# A two-helix minibinder against an Agrococcus NTF2 family protein

## The starting design on the target's sheet

Our starting design was a 63-residue minibinder, modelled against a nuclear transport factor 2 (NTF2) family protein from Agrococcus.

Target: MASTARDLRPDLPEPIERALSAMRDHDWAALAEVVHPDVVWHLMGSPGFSMRGRESYLWRVRLGGMGCRKPGTVLRAQETFNGRHILELEDAAGARVLDIIRLEHDLIREEWEMVLEGPRQQSIADAAR

Starting binder: SIKEGYQKGLIELMEDMAEAFPVQLKKDAIKRFKKVVKYFKPELRKEAEKLLKKLEKQVKKEQ

Modelled complex:
Amino acid sequence: MASTARDLRPDLPEPIERALSAMRDHDWAALAEVVHPDVVWHLMGSPGFSMRGRESYLWRVRLGGMGCRKPGTVLRAQETFNGRHILELEDAAGARVLDIIRLEHDLIREEWEMVLEGPRQQSIADAAR
Amino acid sequence: SIKEGYQKGLIELMEDMAEAFPVQLKKDAIKRFKKVVKYFKPELRKEAEKLLKKLEKQVKKEQ
């Protein structure tokens, strides 16, 4: 595994950087190491969706990565005054997602995902093939 | 309930946005919040709409 210094984001806490690398590499055991047993994950929508528990979290991430998707490029990362970490992600189809993470004891404890902009119309058609 | 927890979590996210988000992310997220806030439980909707107005005012001032 070649993890270079250029892949590291200095404004990302180590657990989040490890989580992104694990998702990219499909290393689910490594991902589990940085996820709290009682993690809660939320997807904003109409209706929204929430899941609780590390096993459910890992299942959700794996379903998205079962040959269909990979973690997007991190466009922006910052920390809020409440200690949450905000990632703006973009995938190859142009979808932009806001991913907000709260850490507890260096583990992902709660995560909100909000689609800011869906895939472009032509990109959606290409991705669906 | 899970549904109430989800809505309260989104209100907390709106509070974080008001405190720390850059203006471009606020603008994009406001578009999404407007579509979902109207479906919140009445007591949570009132608080969410107050925060949404706060975010809109911040965006106007920061442009």
């Amino acid at each position: 595994m070649a993890s270079t210094a250029r892949d590291l984001r200095p404004d990302l806490p180590e657990p989040i950087e490890r989580a992104l690398s694990a998702m990219r590499d499909h290393d689910w055991a490594a991902l589990a190491e940085v996820v709290h047993p009682d993690v809660v994950w939320h997807l904003m929508g109409s209706p929204g969706f929430s899941m609780r528990g590390r096993e459910s979290y890992l299942w959700r991430v794996r379903l998205g990565g079962m040959g269909c998707r990979k973690p997007g490029t991190v466009l922006r990362a910052q920390e809020t005054f409440n200690g949450r970490h905000i990632l703006e992600l973009e995938d190859a189809a142009g979808a932009r997602v806001l991913d907000i993470i709260r850490l507890e004891h260096d583990l992902i404890r709660e995560e909100w995902e909000m689609v800011l902009e869906g895939p472009r119309q032509q990109s959606i058609a290409d991705a669906a093939r | 309930s899970i549904k109430e927890g989800y809505q309260k979590g989104l209100i907390e996210l709106m509070e974080d946005m008001a405190e720390a988000f850059p203006v471009q992310l606020k603008k994009d997220a406001i578009k999404r919040f407007k579509k979902v806030v109207k479906y919140f439980k009445p007591e949570l909707r009132k608080e969410a709409e107050k925060l949404l107005k706060k975010l809109e005012k911040q965006v106007k001032k920061e442009q």

The binder laid two helices and their connecting loop across the target's strands and nearby loops. From helix 1, Tyr6 and Leu10 rested on the target's Met44, Leu13 met Ile100, and Asp16 hydrogen-bonded to Asn82. The binder's loop ran past the target's Gln78 and Arg76. From helix 2, Leu25 lay against the target's Leu98, Asp28 paired with Arg96, and Arg32 and Phe33 covered Met114.

Each variant carried one mutation and was compared with the baseline, meaning the best design up to that point. Every structure you will meet, and every gain, loss or tie, was computed rather than measured.

## Helix 1 near Trp112 and Ser50

We began with the binder's glycine 9 to leucine. The glycine only grazed the target's Trp112. Predicted binding was reduced, and the variant could not be placed reliably on the target. Glycine has no side chain, so it may let the helix approach more closely than leucine would allow.

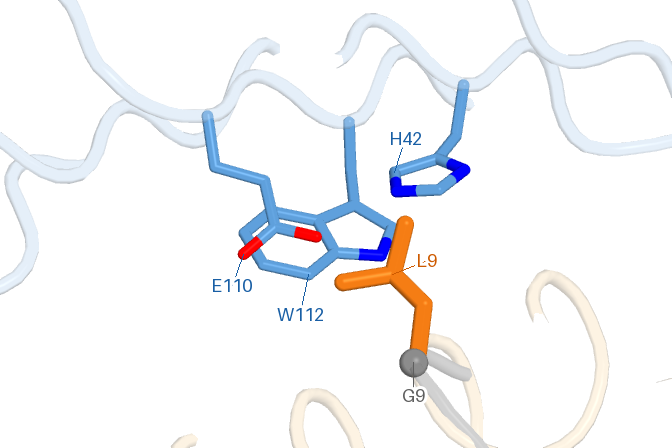
Glycine 9 to leucine, laid onto the earlier design's pose near the target's His42, Glu110 and Trp112, with the old side chain in gray, the new one in orange and target residues in blue. The close-ups each come from a single predicted structure, whose polar contacts are dashed; the discussion ignores those that don't recur across predictions.

Near the binder's N-terminus came isoleucine 2 to leucine, where the original residue just brushed the target's Ser50. Predicted binding was essentially unchanged, and the baseline stayed. The variant's pose was uncertain, but a swap between isomers at the rim plausibly had little to disturb.

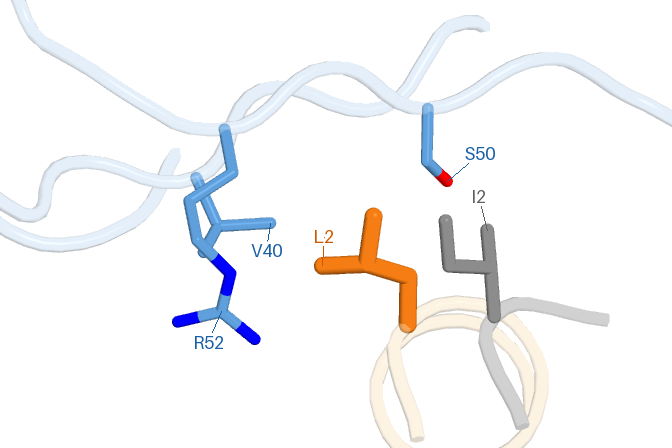
Isoleucine 2 to leucine, with the target's Val40, Ser50 and Arg52.

## The loop and helix 2 near Glu88 and Arg76

On the binder's second helix, the next mutation was leucine 25 to aspartate. The leucine lay against the target's Glu88 and Leu98. This variant underperformed in silico, with no dependable pose. Aspartate probably gave up nonpolar contact with Leu98 while bringing a negative charge close to Glu88.

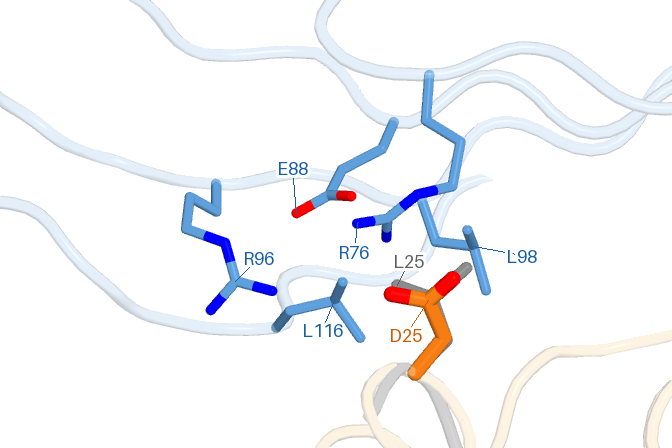
Leucine 25 to aspartate, laid onto the earlier design's pose, with the target's Arg76, Glu88, Arg96, Leu98 and Leu116.

In the binder's loop we then had proline 22 to aspartate. The proline rested against the target's Arg76. Predicted binding was improved, and this became the baseline. Asp22 formed a salt bridge with Arg76, which likely explains the gain: the arginine now had a partner of opposite charge.

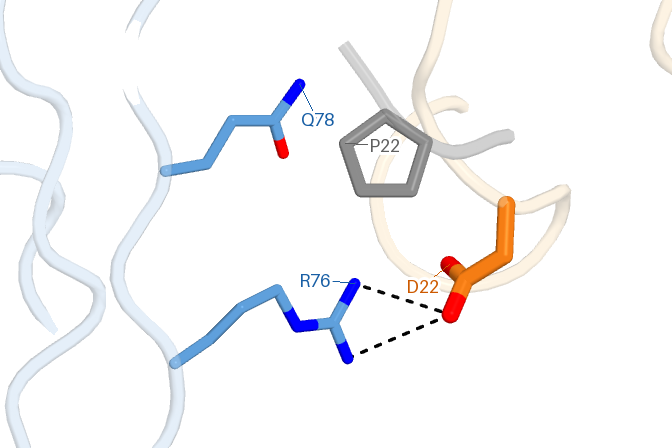
Proline 22 to aspartate, with the target's Arg76 and Gln78.

## The surface around Met44, Ile100 and Trp112

With Asp22 in place, we came to tyrosine 6 to tryptophan. The binder's tyrosine touched the target's His42, Met44, Gly48 and Trp112, and hydrogen-bonded to the backbone of Gly45. Predicted affinity was lower, and no clear binding arrangement emerged. The larger indole may have been unable to reproduce the tyrosine's fit and its hydrogen bond.

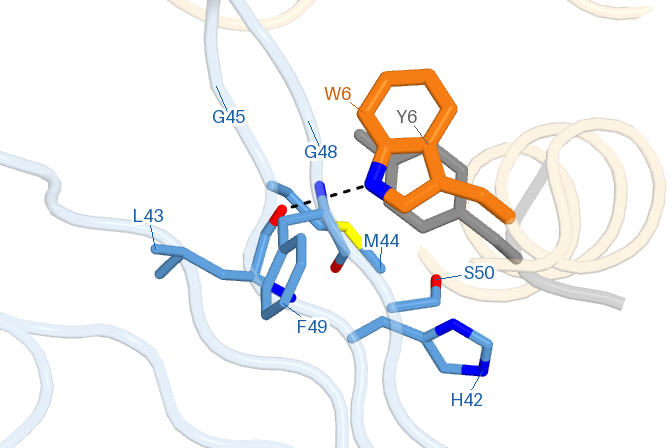
Tyrosine 6 to tryptophan, with the target's His42, Met44, Gly45 and Gly48.

Across on helix 2 was phenylalanine 33 to asparagine. The ring sat on the target's Met44 and Met114. Predicted binding was sharply reduced, and the pose was left unresolved. Methionines offer a pliable, nonpolar bed for an aromatic ring, and a small polar amide presumably covered it poorly.

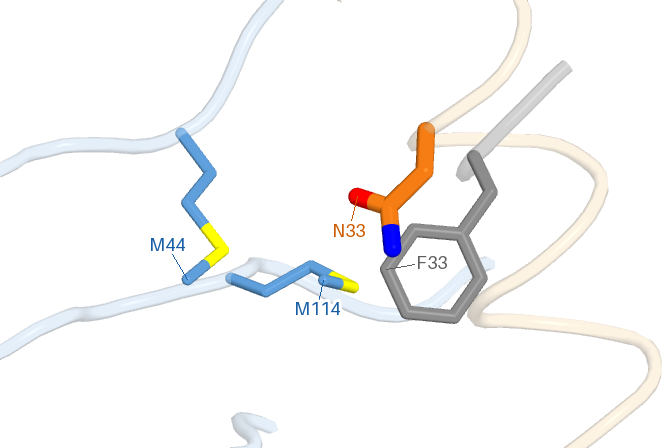
Phenylalanine 33 to asparagine, with the target's Met44 and Met114.

Back on helix 1 came leucine 13 to tryptophan, at the position facing the target's Ile100. The variant was predicted to bind more weakly and had no trustworthy pose. Tryptophan is hydrophobic too, so its bulk or shape was the more likely difficulty.

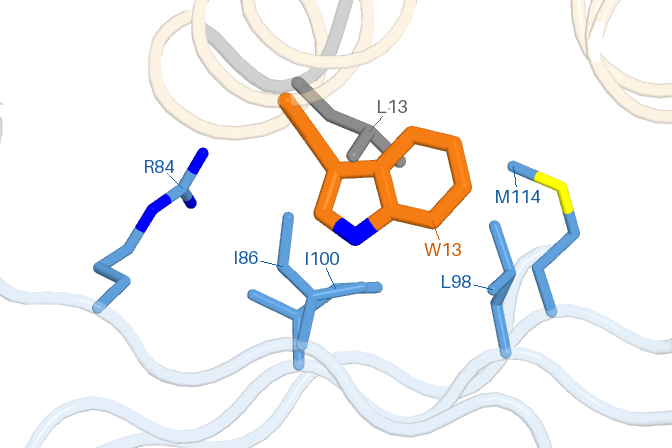
Leucine 13 to tryptophan, laid onto the earlier design's pose, with the target's Arg84, Ile86, Leu98, Ile100 and Met114.

Next was glycine 9 to alanine, at the binder's light contact with the target's Trp112. It underperformed the baseline in silico, and its placement was uncertain. Alanine normally stabilizes a helix relative to glycine, so the loss suggests that even a methyl group was hard to accommodate.

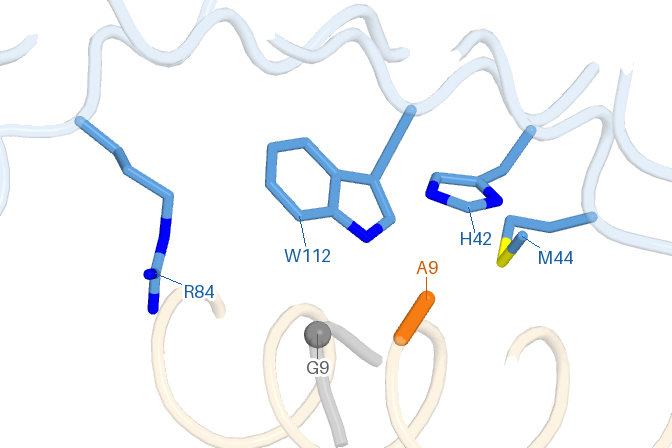
Glycine 9 to alanine, with the target's His42, Met44, Arg84 and Trp112.

Then came leucine 13 to tyrosine, again replacing the side chain that met the target's Ile100. Predicted affinity fell, and the model settled on no convincing pose. Taken with tryptophan, this suggested a space better suited to a compact aliphatic group than to a large, flat ring.

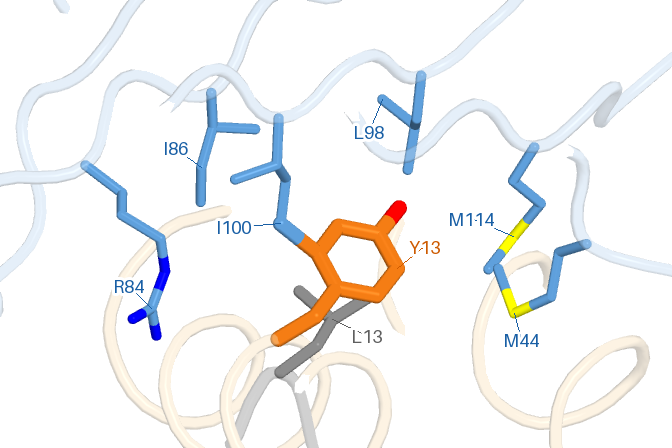
Leucine 13 to tyrosine, with the target's Met44, Arg84, Ile86, Leu98, Ile100 and Met114.

The following variant changed the binder's tyrosine 6 to phenylalanine. Recall that the tyrosine nestled among the target's His42, Met44, Gly48 and Trp112 and bonded to the Gly45 backbone. Predicted binding was reduced, without a reliable pose. Only the hydroxyl had been removed, which points to that hydrogen bond as a useful part of the fit.

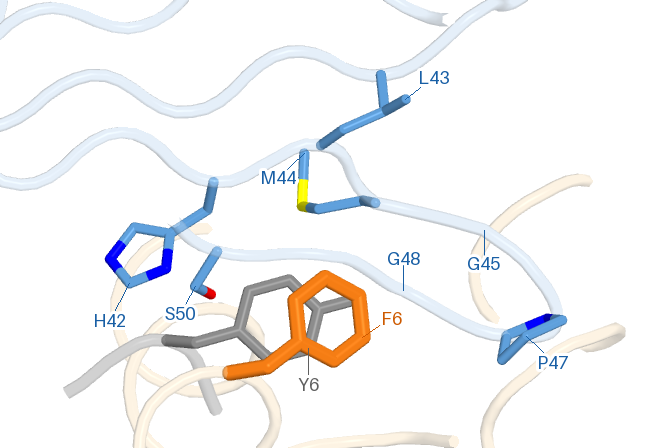
Tyrosine 6 to phenylalanine, with the target's His42, Met44, Gly45 and Gly48.

## The loop beside Gln78

In the binder's loop, we reached alanine 20 to glutamate. In this baseline, the alanine made only faint contact with the target's Gln78. The variant was predicted to bind more weakly, and its position on the target remained doubtful. Perhaps a carboxylate was costly to shield from water here, though no contacts were available to show it.

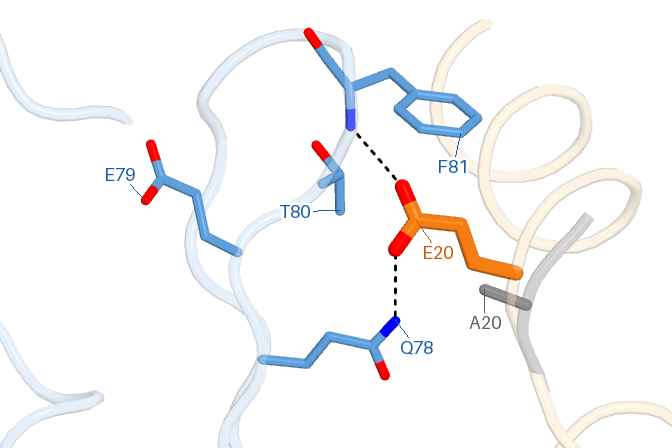
Alanine 20 to glutamate, with the target's Gln78, Glu79, Thr80 and Phe81.

The same position then went from alanine 20 to isoleucine, again starting from that faint touch on the target's Gln78. This variant outperformed the baseline in silico by a wide margin and replaced it. Ile20 itself only skimmed Gln78 and Ile86. Its neighbours changed more: the backbones of the binder's Glu19 and Phe21 gained hydrogen bonds to Gln78, and Glu19 settled against the target's Thr80. The branched, nonpolar side chain may have helped seat the whole loop.

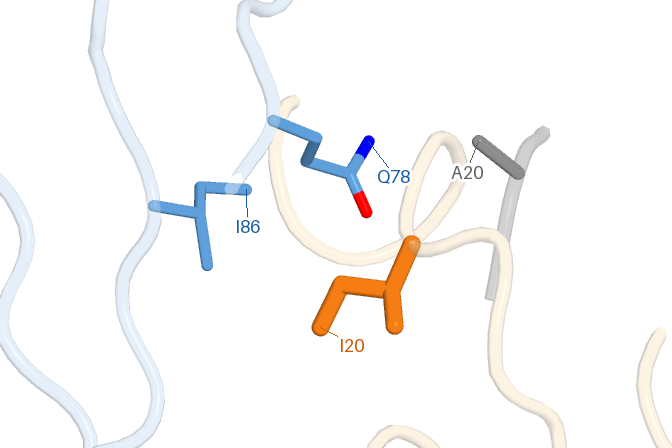
Alanine 20 to isoleucine, with the target's Gln78 and Ile86.

## Helix 2 beside Gly45

With Asp22 and Ile20 carried forward, the next mutation was valine 36 to isoleucine. The binder's valine leaned on the target's Gly45. Predicted affinity was higher, giving us a new baseline. Ile36 kept that contact, reached the target's Met44 and made a backbone hydrogen bond to Ser46. One extra carbon seems to have filled spare room beside this target loop.

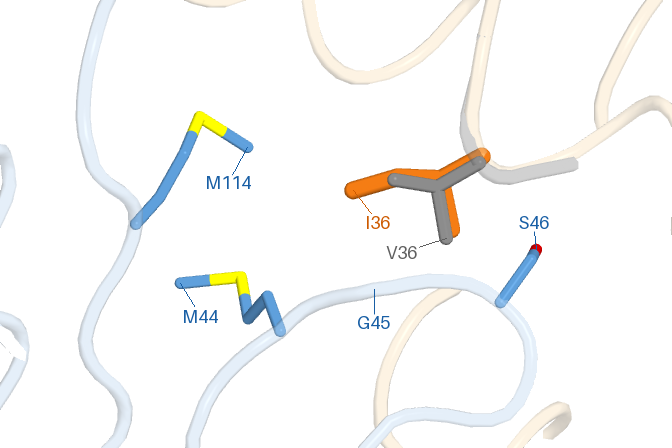
Valine 36 to isoleucine, with the target's Met44, Gly45, Ser46 and Met114.

## The helices over Trp112 and Leu98

On this baseline, we saw glycine 9 to alanine again, with the glycine still just touching the target's Trp112. Once more, predicted binding was reduced. Ala9 brushed the target's His42 and Trp112, but the binder's Tyr6 and Leu10 lost their packing on Trp112, and Leu13 lost the target's Arg84. The methyl apparently acted as a wedge, an explanation that would also fit leucine at this position.

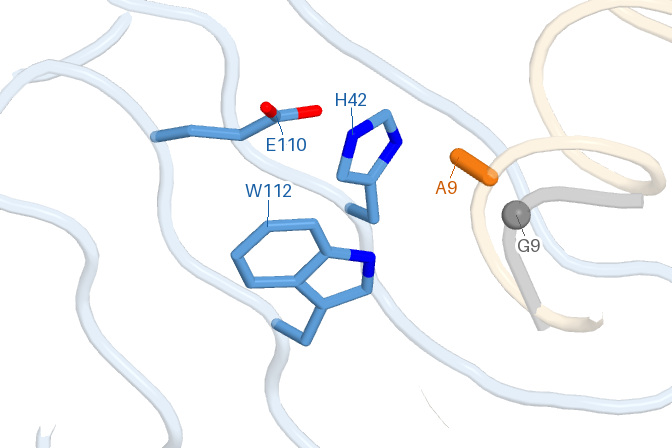
Glycine 9 to alanine, with the target's His42, Glu110 and Trp112.

A turn along the helix was leucine 13 to glutamine. By now the binder's leucine was surrounded by the target's Met44, Arg84, Ile100 and Trp112. Predicted affinity was much lower, and no credible pose was found. Glutamine is close to leucine in size, so polarity was the probable cost. Together with the aromatic variants, it suggested that both shape and hydrophobicity mattered.

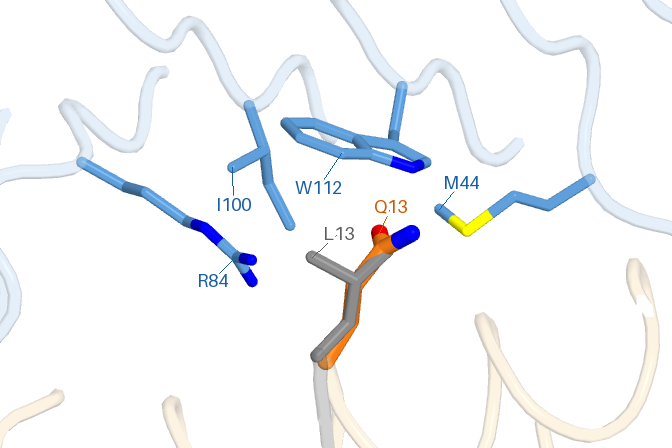
Leucine 13 to glutamine, with the target's Met44, Arg84, Ile100 and Trp112.

On helix 2 came leucine 25 to isoleucine, where the leucine still lay on the target's Glu88 and Leu98. The variant was predicted to bind far more weakly. Ile25 kept Leu98 but traded Glu88 for Arg76. The binder's Ile20 gained packing on the target's Gln78, while Glu19 lost its backbone bond to Gln78 and its contact with Thr80, and Leu13 lost Arg84. Branching nearer the backbone may have shifted the adjoining loop. With the aspartate result, this suggested a need for leucine's shape as well as its nonpolar character.

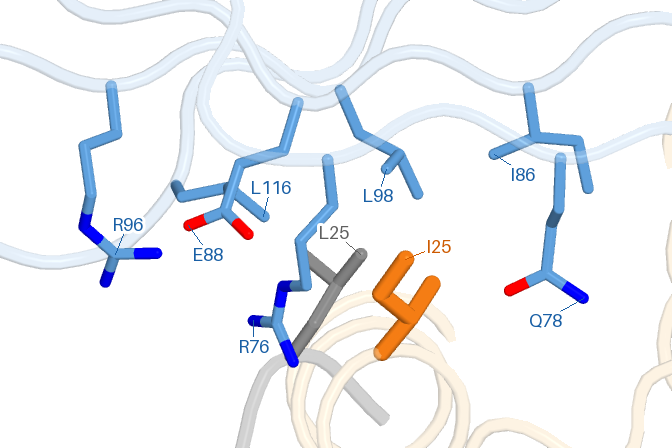
Leucine 25 to isoleucine, with the target's Arg76, Gln78, Glu88 and Leu98.

## The interface as a whole

The best design combined proline 22 to aspartate, alanine 20 to isoleucine and valine 36 to isoleucine. It far outperformed the starting design in silico, and its interface was predicted with confidence.

Final binder: SIKEGYQKGLIELMEDMAEIFDVQLKKDAIKRFKKIVKYFKPELRKEAEKLLKKLEKQVKKEQ

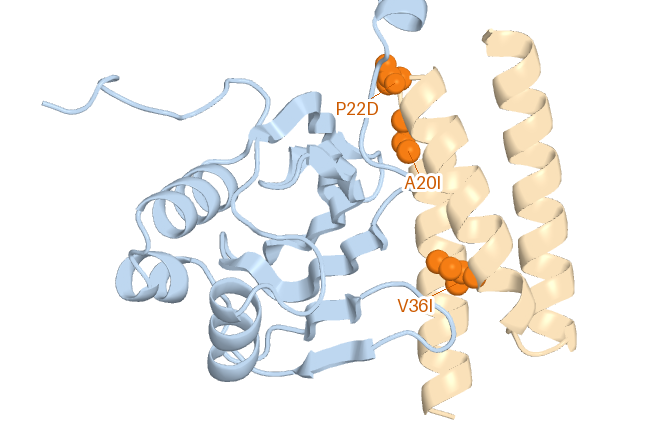
The whole final complex, with the target in pale blue, the binder in pale orange and the side chains that differ from the start as orange spheres.

So what does this target want? The predictions favor a closely fitted nonpolar centre: the binder's Leu13 against the target's Ile100 and Trp112, Phe33 over Met44 and Met114, Leu25 on Leu98, and Ile36 beside Met44 and Gly45. On helix 1, they favor tyrosine at 6, able to bond to the target's Gly45 backbone, and glycine at 9, leaving room near Trp112.

In the binder's loop, they favor isoleucine at 20, near the target's Ile86 with the flanking backbone bonded to Gln78, and an acidic residue at 22, facing Arg76. The binder's Asp16 and Asp28 also formed modelled salt bridges, with the target's Arg84 and Arg96 respectively, although neither position was varied.

The predictions argue against added bulk at binder position 9, large aromatics at 13, polar replacements at 13 or 33, and negative charge at 20 or 25. Even conservative swaps deserve caution, since phenylalanine at 6 and isoleucine at 25 both lowered predicted affinity.